# Mutating a nanobody against tRNA pseudouridine synthase A

Our target was tRNA pseudouridine synthase A from Blochmanniella floridana.

Target sequence: MQKLVLGVEYDGSMYCGWQKQKCVSSIQSCLEYALSKVSSESILVFCGGRTDSGVHALEQIVHFETQLKCSRSAWTLGVNCHLPNDICVRWVSEVDNSFHARFSAISRRYCYFIYNNRIRSAVFCKRVWSYSRFLDVNKMSKAAQYLLGENDFSVFRSSGSQSCSTNRNIYHLRVIRQGHYVVIDIRANAFLYRMVRNIVGSLVEVGCGNKPVTWILELLKNYRGSLNRITAPASGLYLVEIKYPRYYLFQK

Starting nanobody, numbered sequentially along the chain: QVQLQESGGGLVQAGGSLRLSCAASGTTLSTYVVGWYRQAPGKEREFVATILSNGFTAYADSVKGRFTISRDNAKNTVYLQMNSLKPEDTAVYYCAVESPYDDDDDYWGQGTQVTVSS

Modelled complex:
Amino acid sequence: MQKLVLGVEYDGSMYCGWQKQKCVSSIQSCLEYALSKVSSESILVFCGGRTDSGVHALEQIVHFETQLKCSRSAWTLGVNCHLPNDICVRWVSEVDNSFHARFSAISRRYCYFIYNNRIRSAVFCKRVWSYSRFLDVNKMSKAAQYLLGENDFSVFRSSGSQSCSTNRNIYHLRVIRQGHYVVIDIRANAFLYRMVRNIVGSLVEVGCGNKPVTWILELLKNYRGSLNRITAPASGLYLVEIKYPRYYLFQK
Amino acid sequence: QVQLQESGGGLVQAGGSLRLSCAASGTTLSTYVVGWYRQAPGKEREFVATILSNGFTAYADSVKGRFTISRDNAKNTVYLQMNSLKPEDTAVYYCAVESPYDDDDDYWGQGTQVTVSS
């Protein structure tokens, strides 16, 4: 039995998330089907960071076990022949049997893309958040500073979460403007259910002028009362990297 | 600046036990990935064991079942308990840390000698 790791890219717009569920399309079910066709086995996969319905990945990390020994081309080009065009295995690597895509991960990094223009994006309508009001990224960046480090992020968790703890550690959080695009780049040890999208929605309330910079600190430290925060759309969210201990150096 | 100090090495007979310690100053180890590596004379440095901040542990196949890595956050120290030692375990053992932050480098200790006689 050999353990393999995959780097997987997908456009999530046509899928009901990563997680396999009855009677819905999922990234997991498509990938398990394609791997099983190549290996003639019933393959079960595990990912490093489950993504919600409509959320994308540039590099999701997936592991599985197989008895088949074959070429890297079979696991990449061969598997891709059995996948829809919006899901692609980018690379495969052998990995030590101790590896687990979820539990061995140090951190997850997401980028959120906002097309900040009066007129919406037609070409990228399912791959960005089109936002028509001007966003003051300097104010958003200042507000983002309150979120750095270890905090209780329960205010940014959506209902339906199964996590036992609401404490997380945000290692970086950057807000950058590039032309019409505003990009939020965030890395943490892990994220609560919809945490990134709720953070982005709250930062946008600051950026558009609906809330002061200090409102983010109030949410984090002294949250009380009615919940009027906006959850940013899934369309703008991309899982871009999962970091692992250097021992698990992947051959990409 | 992060500094790592290994201790607990020495000479031991085959089948014996040693406990290595890695104490840190200049940082708190609880947020870091901490690993033990070893290098025998004339050989490349090799992985032994690691512990992540979430408590996940991993071991090289050559030491699995014999070695145990653990952490004491109150003492800011990581341990490697080495049982059923073999002559092949003879090496200089290094403590190393990996930062979860994007721009940080890894840090290495100076090493502690472990010698297992037959």

Every structure and binding effect here was computed, so please take none as an experimental finding.

## 1. A58F, P100W and Y101M

Our first candidate carried A58F in CDR2, with P100W and Y101M in CDR3. Ala58 had grazed the target's Ser98 and Tyr248, while Pro100 and Tyr101 rested against its Tyr171.

Together, these mutations were expected to hurt binding badly. No reliable pose emerged, so we could not single out a culprit, and the starting design remained the current lead.

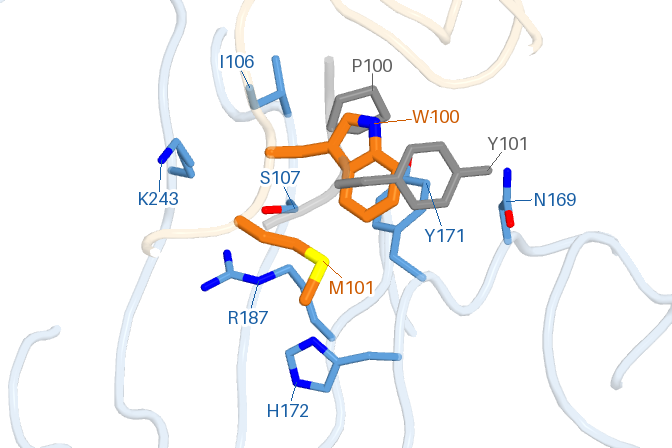
P100W and Y101M near target Tyr171, His172 and Arg187, with old side chains gray, new ones orange and target residues blue. Throughout, dashed lines are the polar contacts of just the one model drawn; the text goes by what most predictions agree on, which may be fewer bonds.

## 2. F56P

Next came F56P, replacing a CDR2 ring that lay against the target's Phe103 and Ser104.

This was expected to hurt a great deal, and the candidate could not be placed with confidence. Proline removes the aromatic surface and restricts the backbone, either of which might explain the loss.

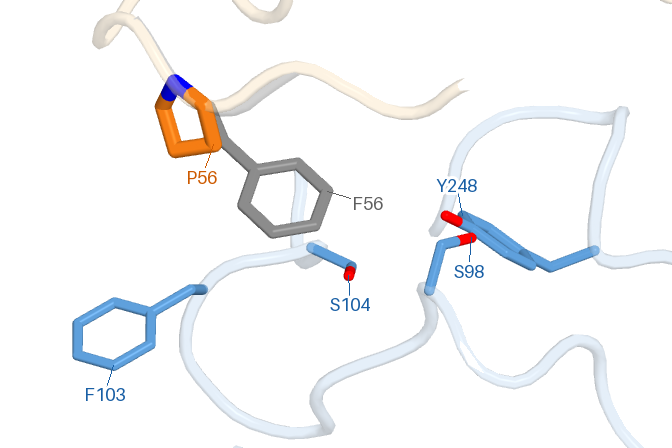
F56P laid onto the earlier pose, near target Phe103 and Ser104.

## 3. T31R, Y32K and L52T

This candidate combined T31R and Y32K in CDR1 with L52T in CDR2. Thr31 had brushed the target's Asn169, Tyr32 had no steady partner, and Leu52 sat against target Ser104 and Pro245.

The set was expected to hurt severely, again leaving no trustworthy pose. Losing leucine's hydrophobic packing may have mattered, but so may the added positive charges.

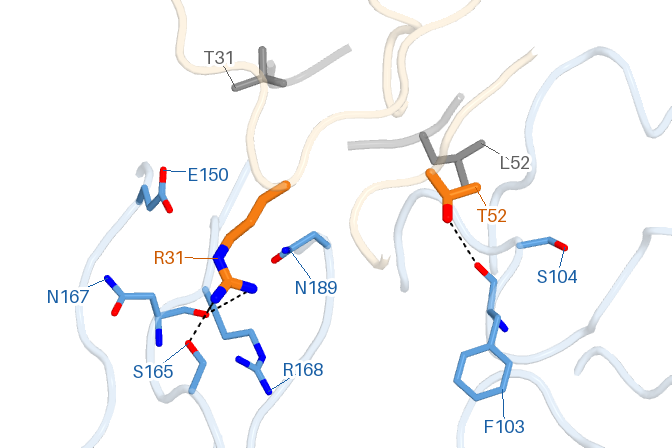
L52T and T31R near target Phe103, Ser104 and Glu150.

## 4. N54F, A58L and D102Y

Here we had N54F, A58L and D102Y. Asn54 had hydrogen-bonded to the backbone of target Phe103, and Ala58 made only glancing contact. Asp102 had formed salt bridges with the target's Arg174 and Arg187 and a hydrogen bond with its His172.

The combination was expected to hurt. Without a dependable pose, we could only suspect the loss of those polar contacts or the added bulk.

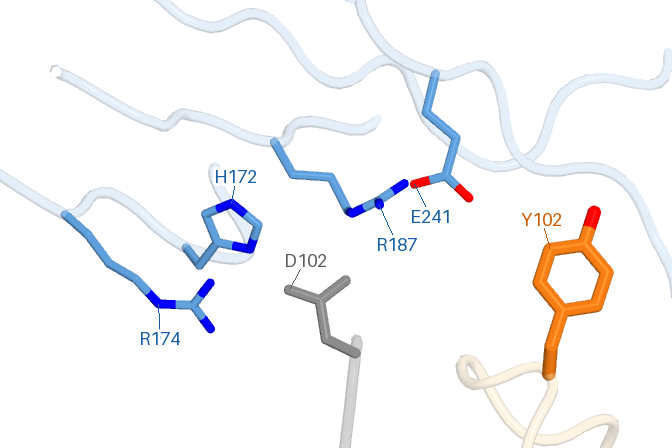
D102Y laid onto the earlier pose, near target His172, Arg174 and Arg187.

## 5. A58Y

Then A58Y came alone, at the alanine that skimmed the target's Ser98 and Tyr248.

That single mutation was expected to hurt greatly. Like the candidates bearing phenylalanine or leucine there, it had no convincing pose, suggesting little room for a large side chain.

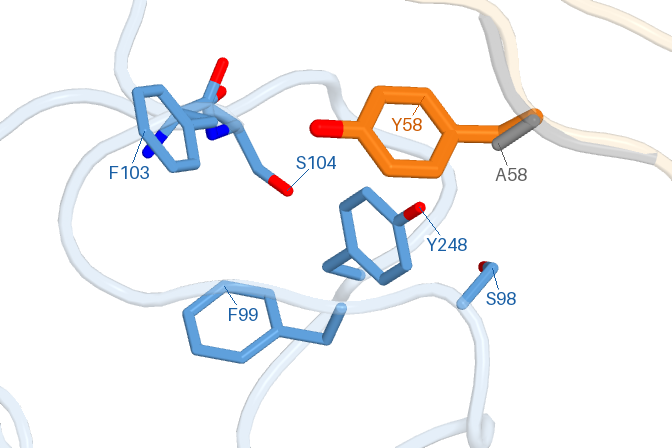
A58Y laid onto the earlier pose, near target Ser98 and Tyr248.

## 6. V33A, D102E and D104G

Now consider V33A in CDR1, with D102E and D104G in CDR3. Val33 had packed against the target's Ile106 and Pro245, Asp102 held its Arg174 and Arg187, and Asp104 had no lasting contact.

This trio was expected to help substantially, and it became the current lead. The pose shifted. Ala33 retained Ile106, while Glu102 moved against target Lys243, close to the like-charged Glu241. Both Glu102 and Gly104 made backbone hydrogen bonds to target Arg246. Binder Thr28 and Ser30 gained hydrogen bonds to target Glu150, although binder Ser99 lost its bond to Lys243. The new seating probably explained the gain, but no single mutation could claim it.

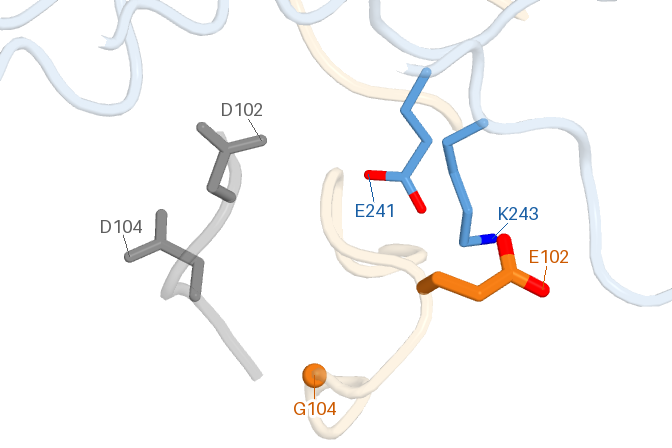
D102E and D104G near target Glu241 and Lys243, with the old binder laid onto the new pose.

## 7. P100M

On that background we examined P100M. Pro100 had leaned on the target's Tyr171 and made backbone hydrogen bonds with its Ser107 and Arg187.

The mutation was expected to hurt heavily, and no credible pose survived. Proline's rigid ring may have held CDR3 in shape for those bonds, something neither methionine nor the earlier tryptophan would do.

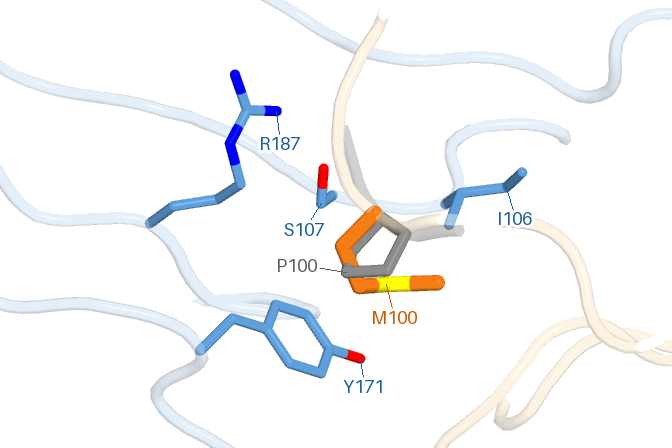
P100M near target Ser107, Tyr171 and Arg187.

## 8. Y101S

Next door, Y101S replaced a tyrosine that packed on the target's Tyr171, His172 and Arg187 and hydrogen-bonded to the first two.

Predicted binding was essentially unchanged, so the current lead stayed. Ser101 touched only Arg187. Binder Ser99 regained its bond to target Lys243, while binder Gly104 lost its bond to target Arg246. The contacts did not explain why so much packing seemed dispensable.

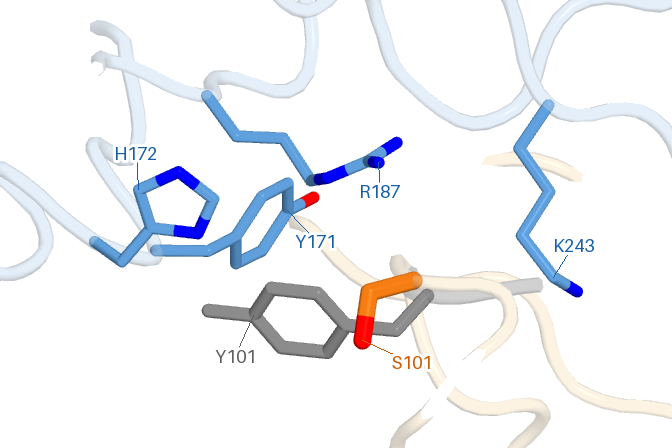
Y101S near target Tyr171, His172 and Arg187.

## 9. S30F, Y32A and S53F

We then came to S30F, Y32A and S53F. Ser30 had hydrogen-bonded to the target's Glu150, Tyr32 now rested on its Tyr171, and Ser53 in CDR2 only just reached its Asn189.

These mutations were expected to help, and all were carried forward in the current lead. Phe53 packed against target Asn189 and Ala190. Phe30 made only faint contact, Ala32 made no steady contact, and binder Tyr101 lost its bond to the Tyr171 backbone. The surface covered by Phe53 was a plausible source of the gain, though it was never tested alone.

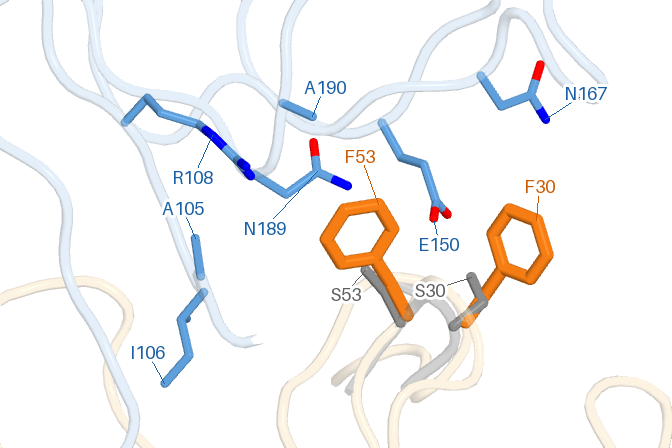
S53F and S30F near target Asn189, Ala190 and Glu150.

## 10. T31I, L52N and Y101F

This candidate brought T31I, L52N and Y101F. Thr31 had hydrogen-bonded to the target's Glu150 and Asn169, Leu52 packed on its Ser104, Ile106 and Pro245, and Tyr101 hydrogen-bonded to its His172.

The package was expected to hurt. Ile31 gave up both of those bonds, gaining a backbone bond to target Tyr171. Asn52 traded hydrophobic packing for bonds to the backbone of target Phe103 and Ala105. Phe101 kept its packing but lost the His172 bond. Since serine had been tolerated at 101, the other two mutations seemed likelier causes.

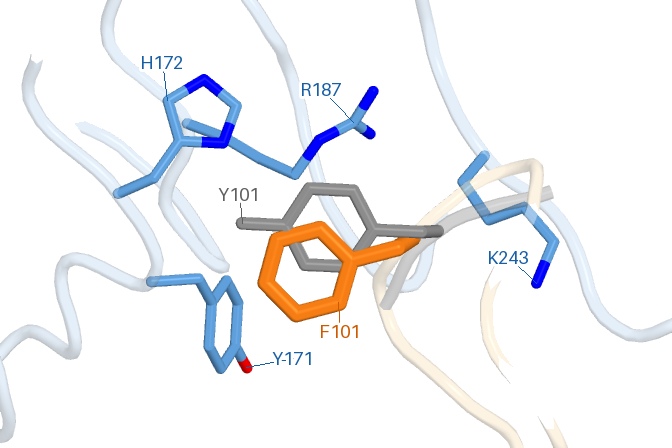
Y101F near target Tyr171, His172 and Arg187.

## 11. G104D

With G104D, the original aspartate replaced a glycine whose backbone bonded to the target's Arg246.

Going back was expected to hurt. Asp104 scarcely reached Arg246, and despite new bonds elsewhere, binder Thr31, Phe53 and Glu98 each lost a contact. Glycine's flexibility probably let the loop approach the arginine in a way that an opposite charge could not replace.

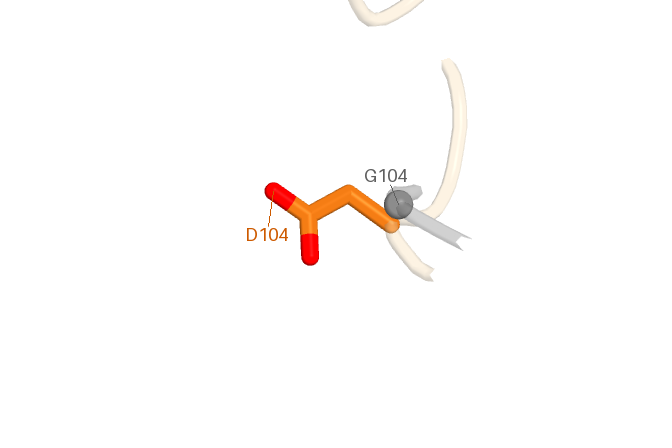
G104D, with no target residue close enough to be drawn.

## 12. F53D, N54L and F56L

Within CDR2 came F53D, N54L and F56L. Phe53 had covered the target's Asn189 and Ala190, Asn54 bonded to its Phe103 backbone, and Phe56 packed on its Phe103 and Ser104.

The three were expected to hurt by a wide margin. Asp53 exchanged packing for a hydrogen bond to Asn189, Leu54 touched Phe103 without bonding, and Leu56 kept the same partners. Losing aromatic surface and the backbone bond together probably cost too much.

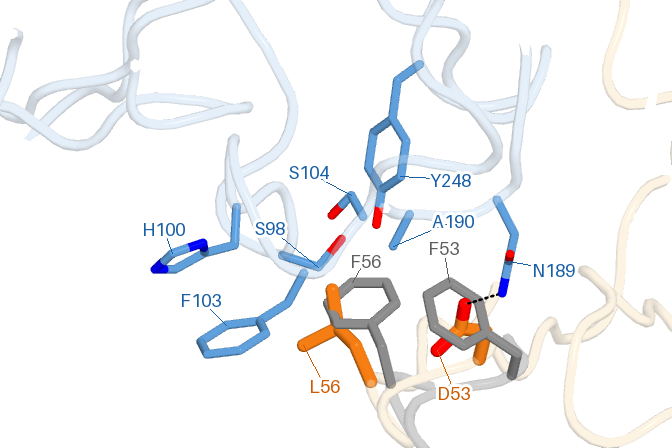
F56L and F53D near target Phe103, Ser104, Asn189 and Ala190.

## 13. E102Y

Returning to CDR3, we had E102Y. Glu102 had packed on the target's Lys243 and made a backbone bond to its Arg246, while sitting near its negatively charged Glu241.

This mutation was expected to help, giving us a new current lead. Tyr102 kept the Arg246 bond, packed on Glu241 and Lys243, and hydrogen-bonded to the backbone of target Ile242 and Tyr244. Binder Ser99 also recovered its Lys243 bond. Tyrosine apparently relieved repulsion while supplying a ring and a hydroxyl. It had fared poorly in candidate 4, but with different companion mutations and before the pose shifted.

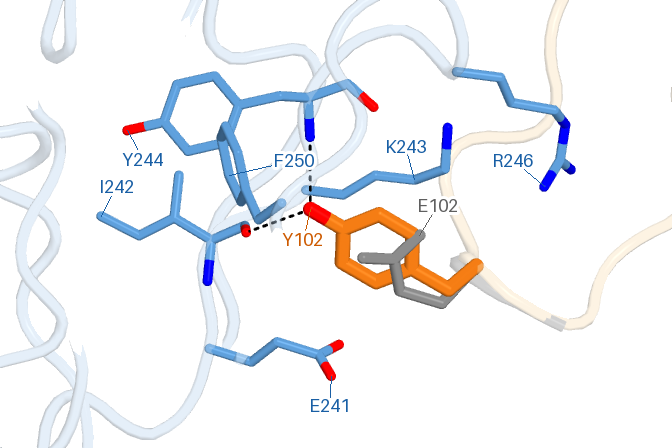
E102Y near target Glu241, Ile242, Lys243 and Tyr244.

## 14. Y102D

Y102D then put the starting residue in place of the tyrosine that contacted the target from Glu241 through Tyr244.

Aspartate was expected to hurt. It kept the backbone bond to target Arg246 but lost the ring's packing and the bonds to Ile242 and Tyr244. It also sat near Glu241, supporting the idea that an acid suited this spot poorly.

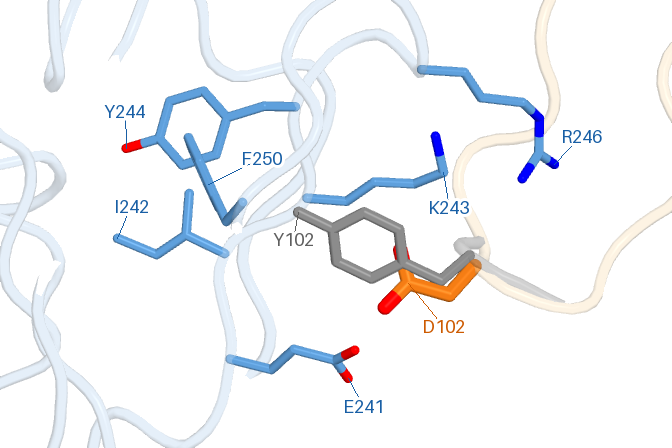
Y102D near target Glu241, Lys243 and Arg246.

## 15. F56Y, Y101M and Y102I

Here the mutations were F56Y, Y101M and Y102I. Phe56 had packed on the target's Phe103, Ser104 and Tyr248. Tyr101 bonded to its His172 and Arg246, and Tyr102 to its Ile242, Tyr244 and Arg246.

This candidate was expected to hurt considerably. Tyr56 gained a bond to the backbone of target Ser98 but left Tyr248. Met101 kept its packing and swapped its bonds for one to target Lys243. Ile102 packed on Glu241 and Lys243 with no hydrogen bonds, hinting that hydrophobic bulk was insufficient, although the mutations could not be separated.

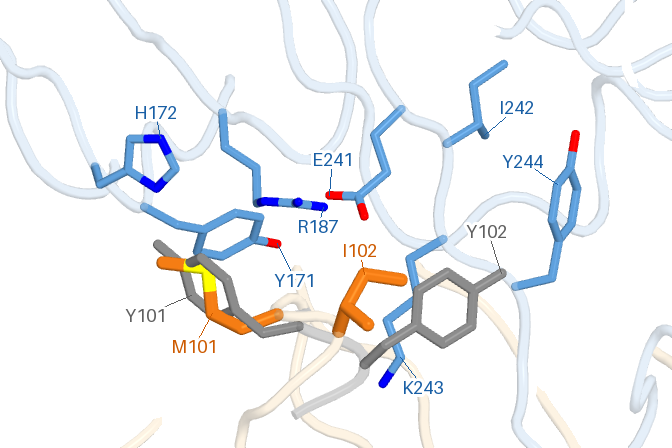
Y101M and Y102I near target Tyr171, His172, Glu241 and Lys243.

## 16. N54D, Y101K and Y102K

This candidate joined N54D with Y101K and Y102K. Asn54 had bonded to the backbone of target Phe103, Tyr101 lay against the target's Tyr171, His172 and Arg187, and Tyr102 against its Glu241 and Lys243.

The charged replacements were expected to hurt. Asp54 lost the backbone bond, and Lys101 approached the target's positive Arg174. Lys102 formed a salt bridge with Glu241 but also neared target Lys252. Repulsion and lost hydrogen bonds probably outweighed that bridge.

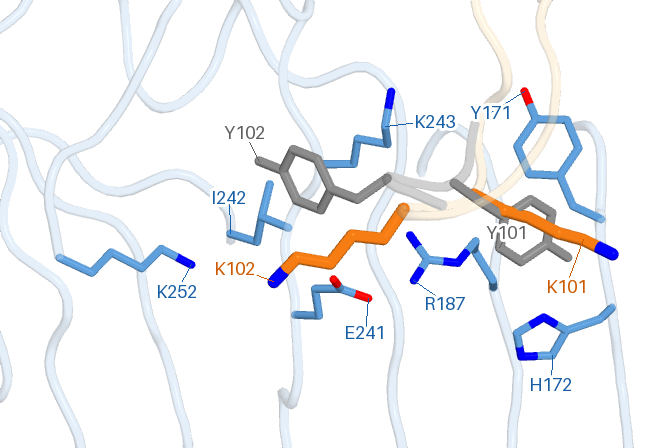
Y102K and Y101K near target Glu241, Lys252 and Tyr171.

## What the predictions favored

The best design was candidate 13, which carried S30F, Y32A, V33A, S53F, D102Y and D104G. It had a confidently modelled interface and was expected to bind far better than the start.

Final sequence: QVQLQESGGGLVQAGGSLRLSCAASGTTLFTAAVGWYRQAPGKEREFVATILFNGFTAYADSVKGRFTISRDNAKNTVYLQMNSLKPEDTAVYYCAVESPYYDGDDYWGQGTQVTVSS

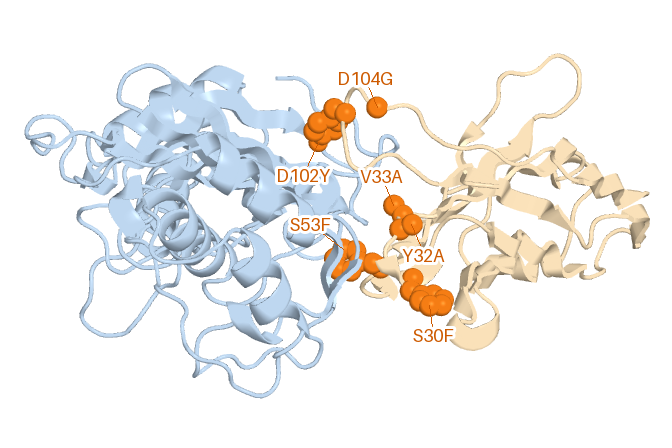
The final complex, with the target pale blue, the binder pale orange and side chains differing from the start as orange spheres.

So what did this target want? In CDR3, the predictions favored rigid proline at 100 beside target Tyr171, tyrosine at 102 along target Glu241 to Tyr244, and flexible glycine at 104 near target Arg246. The binder's Glu98 and Asp106 formed salt bridges with that arginine, though neither was varied. Position 101 tolerated serine.

In CDR2, they favored phenylalanine at 56 against target Phe103. With support only from combined mutations, they also favored leucine at 52 on target Ile106, phenylalanine at 53 on target Asn189 and Ala190, hydrogen-bonding asparagine at 54, and CDR1 threonine at 31 beside target Glu150.

They argued against bulk at binder position 58, proline at 56, acids at 102 or 104, and probably lysines at 101 and 102. Overall, they favored aromatic packing and hydrogen bonds involving the backbone over added charge.